The target was an SH3b domain-containing protein from Comamonadaceae.

Target sequence: MMFARSLRLSTPRLVLMLLLMLATVSTAWAREMVSAARDGTTLRAGPGTKHEARWQVDKGYPLEVLRRQGGWLQVRDFEGDRSWVARSVTNRTPHVVSTAGRLNIRASAAPRARILAVAEYGEVLRVLGSQGDWLKVRSSHGRVGWVSKRLTWGR

Starting nanobody, numbered sequentially along its chain: QVQLVESGGGLVQAGGSLRLSCAASGFTFSISRMHWYRQAPGKEREWVAAIRARSGKAHYADSVKGRFTISRDNAKNTVYLQMNSLKPEDTAVYYCNVKAASNGGSWRPYWGQGTQVTVSS

Backbone model:
Amino acid sequence: MMFARSLRLSTPRLVLMLLLMLATVSTAWAREMVSAARDGTTLRAGPGTKHEARWQVDKGYPLEVLRRQGGWLQVRDFEGDRSWVARSVTNRTPHVVSTAGRLNIRASAAPRARILAVAEYGEVLRVLGSQGDWLKVRSSHGRVGWVSKRLTWGR
Amino acid sequence: QVQLVESGGGLVQAGGSLRLSCAASGFTFSISRMHWYRQAPGKEREWVAAIRARSGKAHYADSVKGRFTISRDNAKNTVYLQMNSLKPEDTAVYYCNVKAASNGGSWRPYWGQGTQVTVSS
Repeated sequence: MMFARSLRLSTPRLVLMLLLMLATVSTAWAREMVSAARDGTTLRAGPGTKHEARWQVDKGYPLEVLRRQGGWLQVRDFEGDRSWVARSVTNRTPHVVSTAGRLNIRASAAPRARILAVAEYGEVLRVLGSQGDWLKVRSSHGRVGWVSKRLTWGR
Repeated sequence: QVQLVESGGGLVQAGGSLRLSCAASGFTFSISRMHWYRQAPGKEREWVAAIRARSGKAHYADSVKGRFTISRDNAKNTVYLQMNSLKPEDTAVYYCNVKAASNGGSWRPYWGQGTQVTVSS
């Protein structure tokens, strides 16, 4: 690995630079997630209540934080739309949305387990836990069960 | 009061087309995500399509992708479903749906009465 114009770094400095590079790469791809704290949370065109409302979302709606500006977050949702939300109406309780038109909520973390309920496209599910490729969730109708991770977005 | 009124259903031969409309009132349509659902006799209700409020970005169930187009007119508070290349398995009651809060009301889903679509072979 080559660092700057000097190739003669001491071993401790080389390890530090590798750790910083690994940390930088990790943070460049890491997602920071928040969830809407209440039903009807408003997503806006800009950072402030003076900015036009674009959309309202369910409690728990998962949002990826892109940047911060004062008390406001620029966010992206599961469909790639960018908007702004007041930080005070978000929290860190983990949620996902169904990216499938029909998302089976199953009795156990297995592809052939009995189907308890079906979540719809864009339905918000609270994450209760995970096991391998499965999430344990609570649906918007109170059903608890297991869904395939790859048919969801958020956390 | 939130009101959703579907229209445009009917009887059509396989391969034909229909355009459904859903007239909406009683909530802020311009910031609301709109959905179409359908329910065939003896089957569970099935999501068909959704459209975003501002961007107009649309999403479809796999069974209708490429054949159906959802659109909206925020000036008329109306959402549409253009259905092309219809098949007998598209036979169902089609429902418009929104989750919204009316003035002073709670955030909840609202459904229209539905419009029947029948596709003969």

Plausible as they may seem, the structures and binding effects that follow were all predicted, never measured.

## Design 1: K57L

We began in the binder's CDR2 with K57L. Lys57 formed a salt bridge with target Asp81 and a hydrogen bond to the backbone of target Glu79. Computed binding went down, leaving the starting nanobody as the incumbent. Leucine only grazed Glu79, and the likely cost was losing the amine that had made both polar contacts.

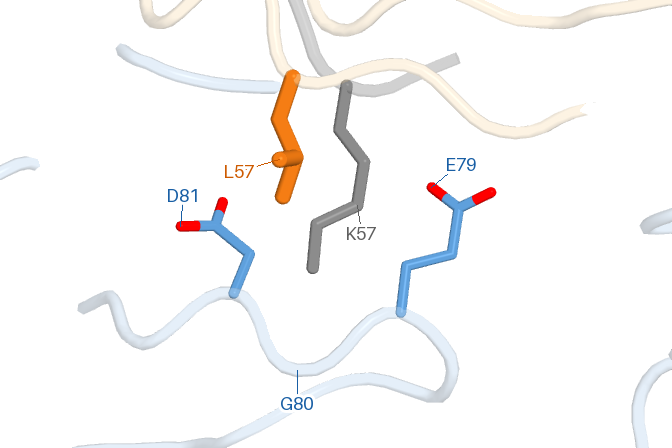
K57L beside target Glu79, Gly80 and Asp81, with the old side chain in gray, the new one in orange and target residues in blue. These views use one predicted model apiece and draw its polar contacts as dashes; the text follows the consensus of the predictions, so the two can differ.

## Design 2: H59F

Nearby in CDR2, H59F replaced a histidine that lay against target Glu79 and Tyr121 and hydrogen-bonded to both. This sent computed binding sharply down. Phenylalanine kept the packing without the hydrogen bonds, and binder Trp107 lost contact with target Val57. A ring alone was apparently no substitute for histidine's polar nitrogens.

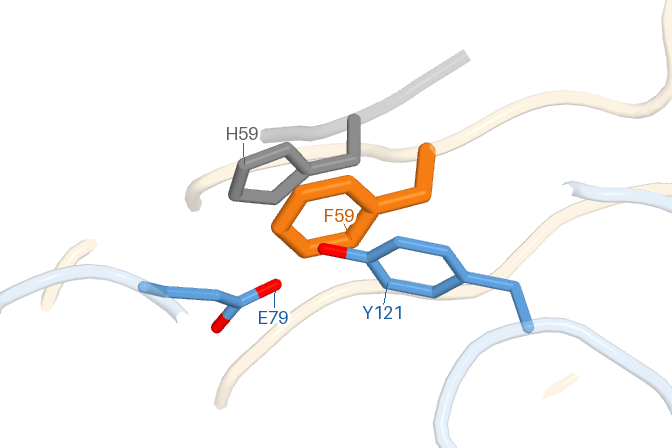
H59F with target Glu79 and Tyr121.

## Design 3: W107E

What about CDR3? W107E changed a tryptophan that rested on target Asp39, Gly40, Gln56 and Val57 and hydrogen-bonded to Asp58. Computed binding went a long way down. The variant could not be placed reliably, so its contacts were unknown. Presumably a small, charged glutamate could not replace that broad ring, especially near two aspartates.

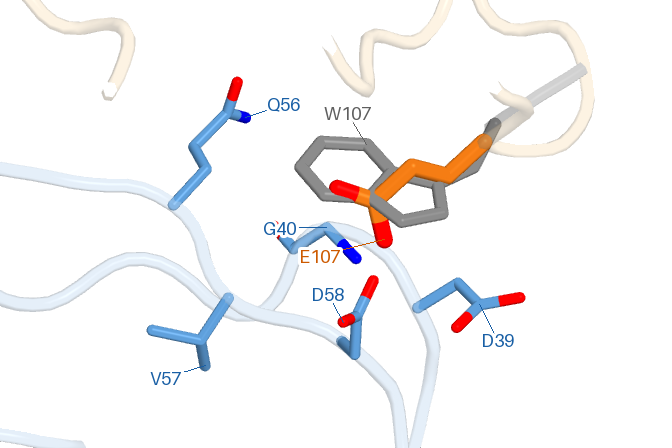
W107E laid onto the incumbent's pose, with target Asp39, Gly40, Gln56, Val57 and Asp58.

## Design 4: S55T

Back in CDR2, S55T added a methyl group to a serine that just brushed target Asp81. Computed binding stayed about level, and the incumbent stood. Threonine touched Asp81 just as lightly, which probably explained the indifference, although binder Arg33 lost its packing against target Trp55.

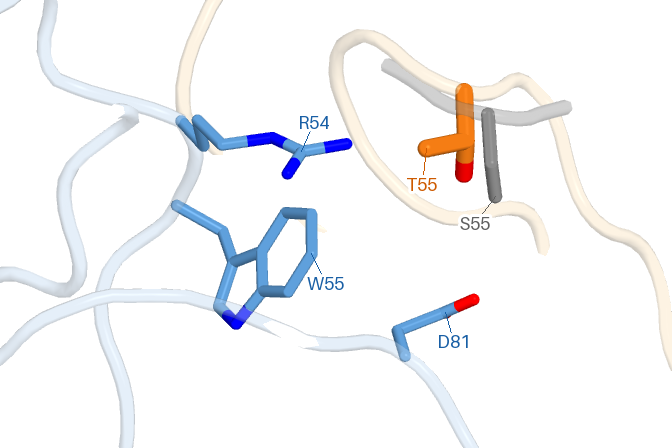
S55T near target Arg54, Trp55 and Asp81.

## Design 5: I31L

In CDR1, I31L swapped an isoleucine that sat against target Ala53, Arg54 and Gln56. Computed binding went up, and this design became the incumbent. Leucine held those contacts and added a hydrogen bond between its backbone and that of Gln56. Moving the side chain's branch one carbon outward may have let the two backbones approach more closely.

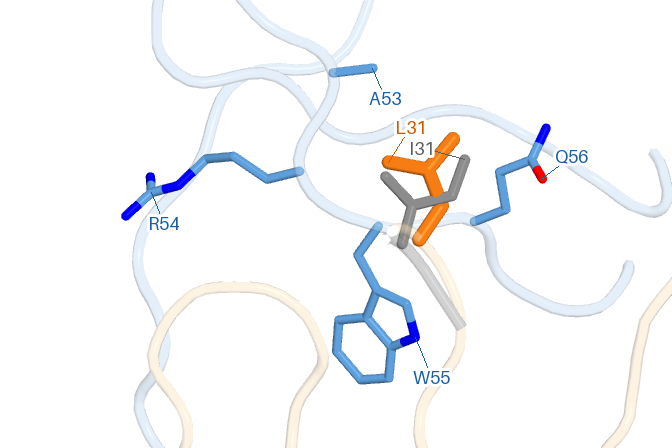
I31L against target Ala53, Arg54, Trp55 and Gln56.

## Design 6: R52K

With Leu31 in place, R52K exchanged one positive residue for another in CDR2. The arginine leaned on target Trp55 and Asp81 and formed salt bridges with Asp77, Glu79 and Asp81. Up went computed binding, and Lys52 was carried forward too. Lysine kept the same partners, while binder Ser55 gained a hydrogen bond to Asp81. Its compact charged tip perhaps fitted this acidic cluster better, letting a neighbor settle in.

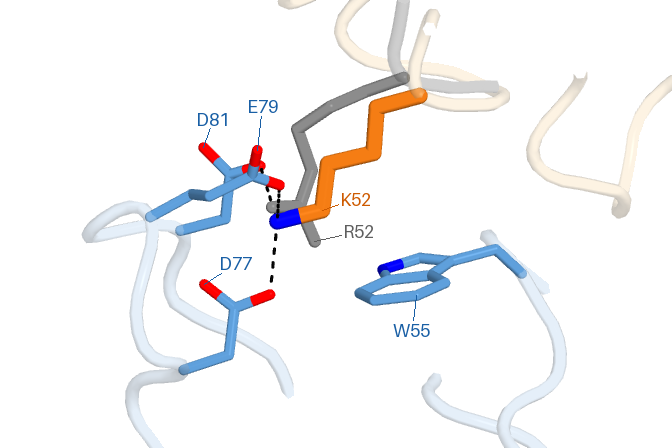
R52K among target Trp55, Asp77, Glu79 and Asp81.

## Design 7: K52Y

K52Y then put an aromatic ring where that lysine met the target's three acids and Trp55. Computed binding went down steeply. Tyrosine packed only against target Glu79, binder Ser55 lost its hydrogen bond, and binder Trp107 left target Val57. Losing the charge that balanced the cluster was the most likely cause.

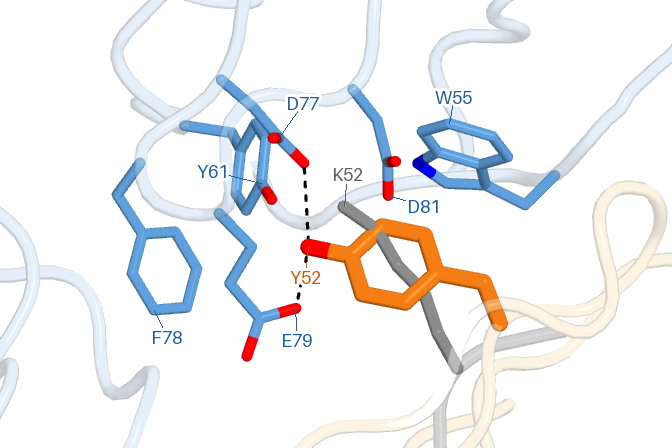
K52Y with target Trp55, Tyr61, Asp77, Phe78, Glu79 and Asp81.

## Design 8: K52V

And a small hydrophobic residue in place of the same salt-bridging lysine? With K52V, computed binding also went far down. Valine scarcely reached target Glu79, the Ser55 hydrogen bond again vanished from the binder, and its framework Tyr37 stopped packing against target Glu120. Two very different neutral shapes thus pointed to a need for positive charge.

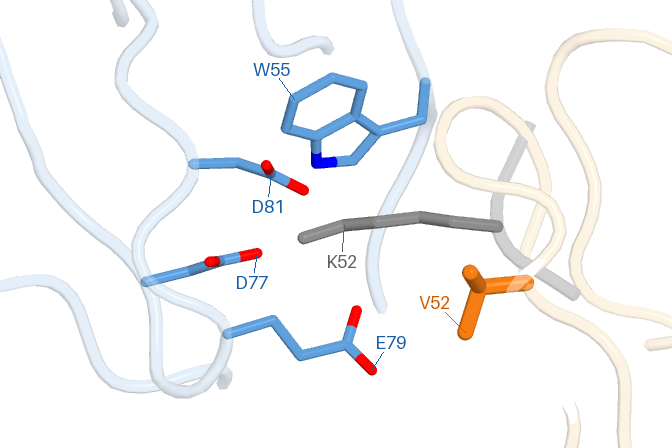
K52V with target Trp55, Asp77, Glu79 and Asp81.

## Design 9: L31F

L31F enlarged the CDR1 leucine, which in the incumbent lay along target Ala53, Arg54, Trp55 and Gln56, with its backbone bond to Gln56. The edit drove computed binding down heavily. Phenylalanine kept that bond and lost only the Arg54 contact, hardly enough to explain so large a drop. The rigid ring may simply have been too bulky.

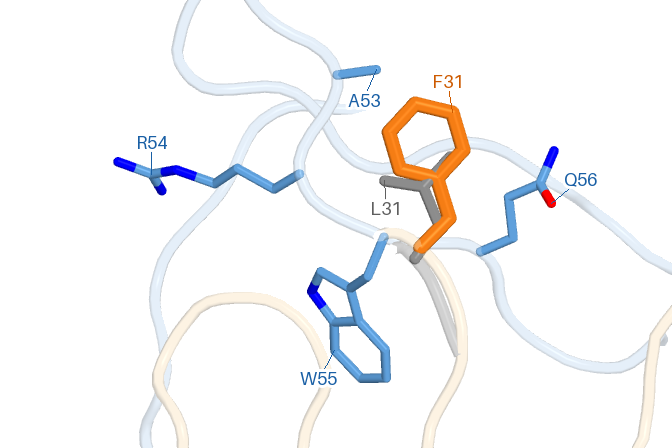
L31F against target Ala53, Arg54, Trp55 and Gln56.

## Design 10: R33K

Also in CDR1, R33K altered an arginine that formed a salt bridge with target Glu79. There was little change in computed binding, so the incumbent kept Arg33. Lysine preserved the bridge and added packing against target Trp55, suggesting that either positive side chain could serve here.

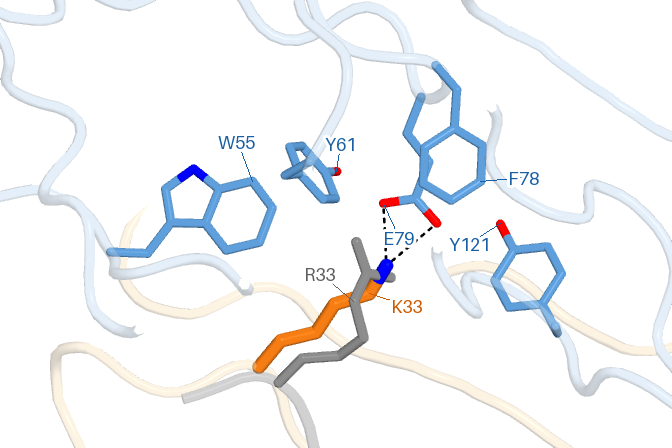
R33K with target Trp55, Tyr61, Phe78, Glu79 and Tyr121.

## Design 11: R33F

R33F replaced that same arginine, the partner of target Glu79, with a neutral ring. This time computed binding went down. Phenylalanine rested on target Trp55, as lysine had, but the salt bridge was gone, as was binder Ser55's hydrogen bond. Taken together, the two designs suggested that charge mattered more here than touching Trp55.

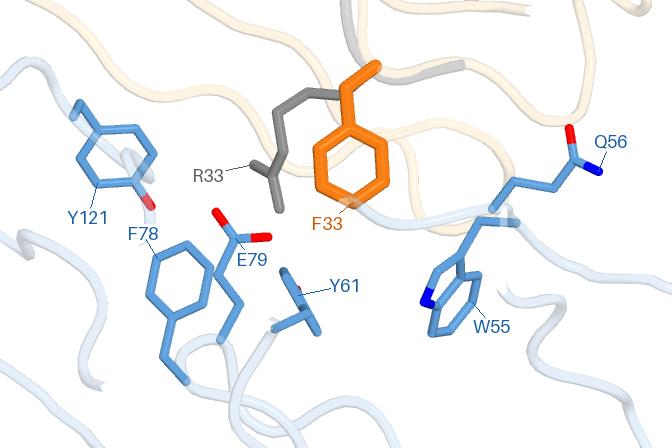
R33F with target Trp55, Gln56, Tyr61, Phe78, Glu79 and Tyr121.

## Design 12: R54D

R54D reversed a charge in CDR2, and here the numbers happened to coincide: binder Arg54 lay against target Arg54 while forming a salt bridge with target Glu52. Computed binding went up, giving us a new incumbent. Aspartate paired with the target's Arg54 and packed against both it and Trp55. Elsewhere, binder Arg33 gained a hydrogen bond to target Tyr61 and contact with Phe78. Turning a like-charged pair into an attractive one plausibly outweighed losing the Glu52 bridge.

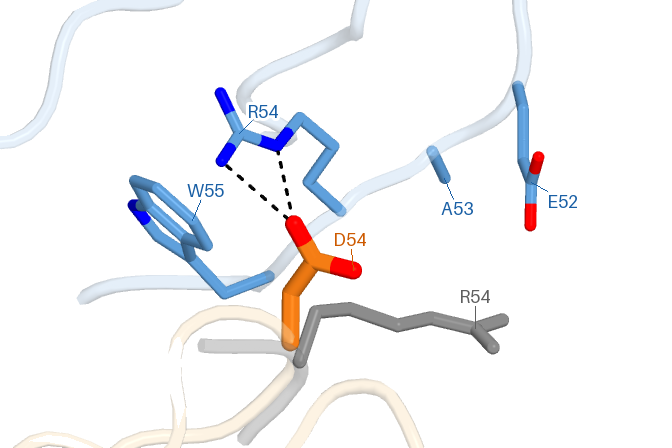
R54D beside target Glu52, Ala53, Arg54 and Trp55.

## Design 13: S55H

Next door, S55H changed the binder serine that by now hydrogen-bonded to target Asp81. That took computed binding down. Histidine found no lasting contact with the target, and a salt bridge gained between framework Arg45 and target Glu120 did not compensate. Since threonine had been tolerated earlier, a small hydroxyl-bearing residue seemed to suit this spot.

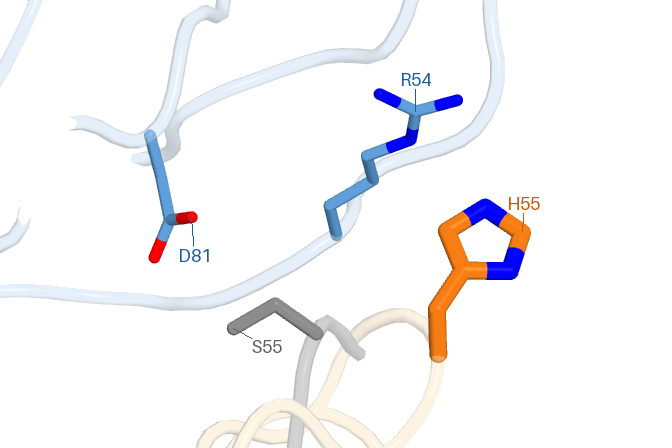
S55H near target Arg54 and Asp81.

## Design 14: A53G

A53G removed the methyl group from a CDR2 alanine that only skimmed target Arg54 and Trp55. Computed binding moved down. Glycine retained just a faint touch on the target's Arg54. Such light contacts explained little, but glycine's flexibility might have loosened the loop between binder Lys52 and Asp54.

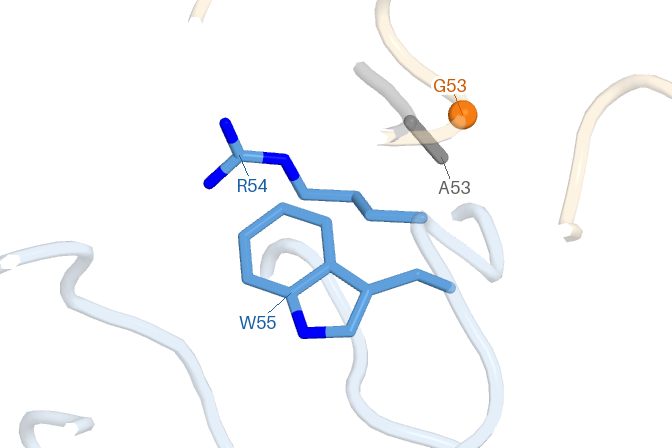
A53G near target Arg54 and Trp55.

## Design 15: K57R

K57R revisited the CDR2 lysine that hydrogen-bonded to the backbone of target Glu79 and lay against Asp81 in a salt bridge. Computed binding was essentially unmoved, and Lys57 stayed. Arginine reproduced those contacts and added packing against Glu79. Set beside the leucine result, this suggested that the position needed a positive hydrogen-bond donor, of either shape.

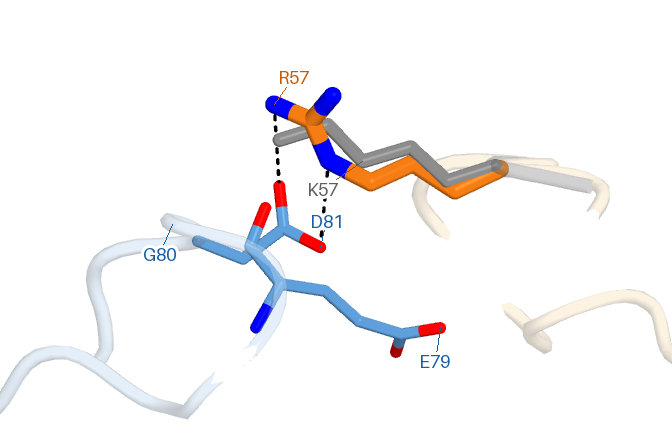
K57R beside target Glu79, Gly80 and Asp81.

## Design 16: K52R

K52R restored the original arginine, now with Asp54 in the binder. The lysine had been touching target Trp55 and bridging to Asp77, Glu79 and Asp81. Down went computed binding. Arginine kept the same partners, but binder Asp54 now sat close to the like-charged target Asp81. Binder Arg33 also lost target Tyr61 and Phe78, and binder Ala50 lost target Tyr121. As in the earlier comparison, the larger side chain appeared to unsettle its neighbors.

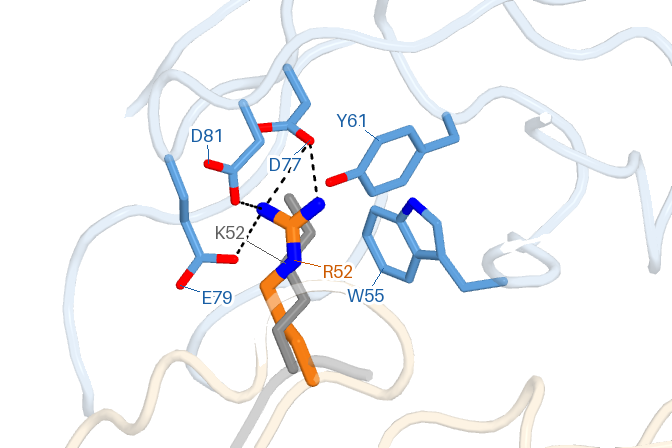
K52R among target Trp55, Tyr61, Asp77, Glu79 and Asp81.

## What the predictions favored

The best design was I31L+R52K+R54D, with computed binding far above the start and a confidently predicted interface.

Final sequence: QVQLVESGGGLVQAGGSLRLSCAASGFTFSLSRMHWYRQAPGKEREWVAAIKADSGKAHYADSVKGRFTISRDNAKNTVYLQMNSLKPEDTAVYYCNVKAASNGGSWRPYWGQGTQVTVSS

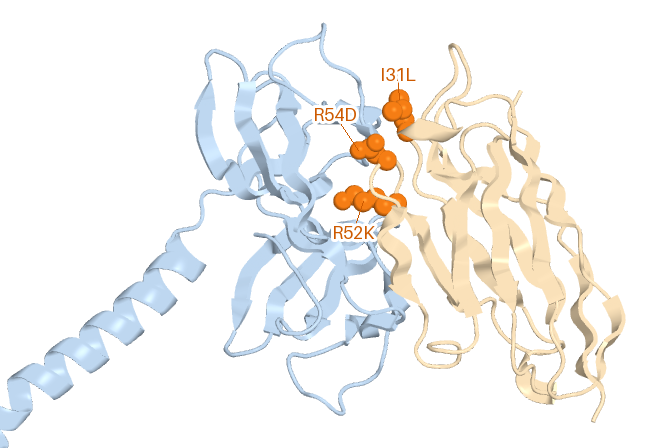
The whole final complex, with the target in pale blue, the binder in pale orange and the side chains of I31L+R52K+R54D as orange spheres.

So what did this target want? The predictions favored positive side chains facing its Asp77, Glu79 and Asp81. Lysine did best at binder position 52, while lysine or arginine served at 33 and 57. Binder position 54 faced the target's own Arg54, and there aspartate was preferred to arginine.

Around those charges, the predictions favored a binder with leucine at 31, alanine over glycine at 53, a small hydroxyl residue at 55 and tryptophan at 107. They also preferred histidine to phenylalanine at 59, although the final model showed it only packing against target Tyr121, leaving the hydrogen-bond explanation uncertain. Binder Tyr37, Trp47, Ala50 and Lys99 made contacts too, but were never varied.

The things to avoid, by these predictions, were neutral replacements at binder positions 33, 52 and 57, bulky rings at 31 and 55, and an acid in place of Trp107.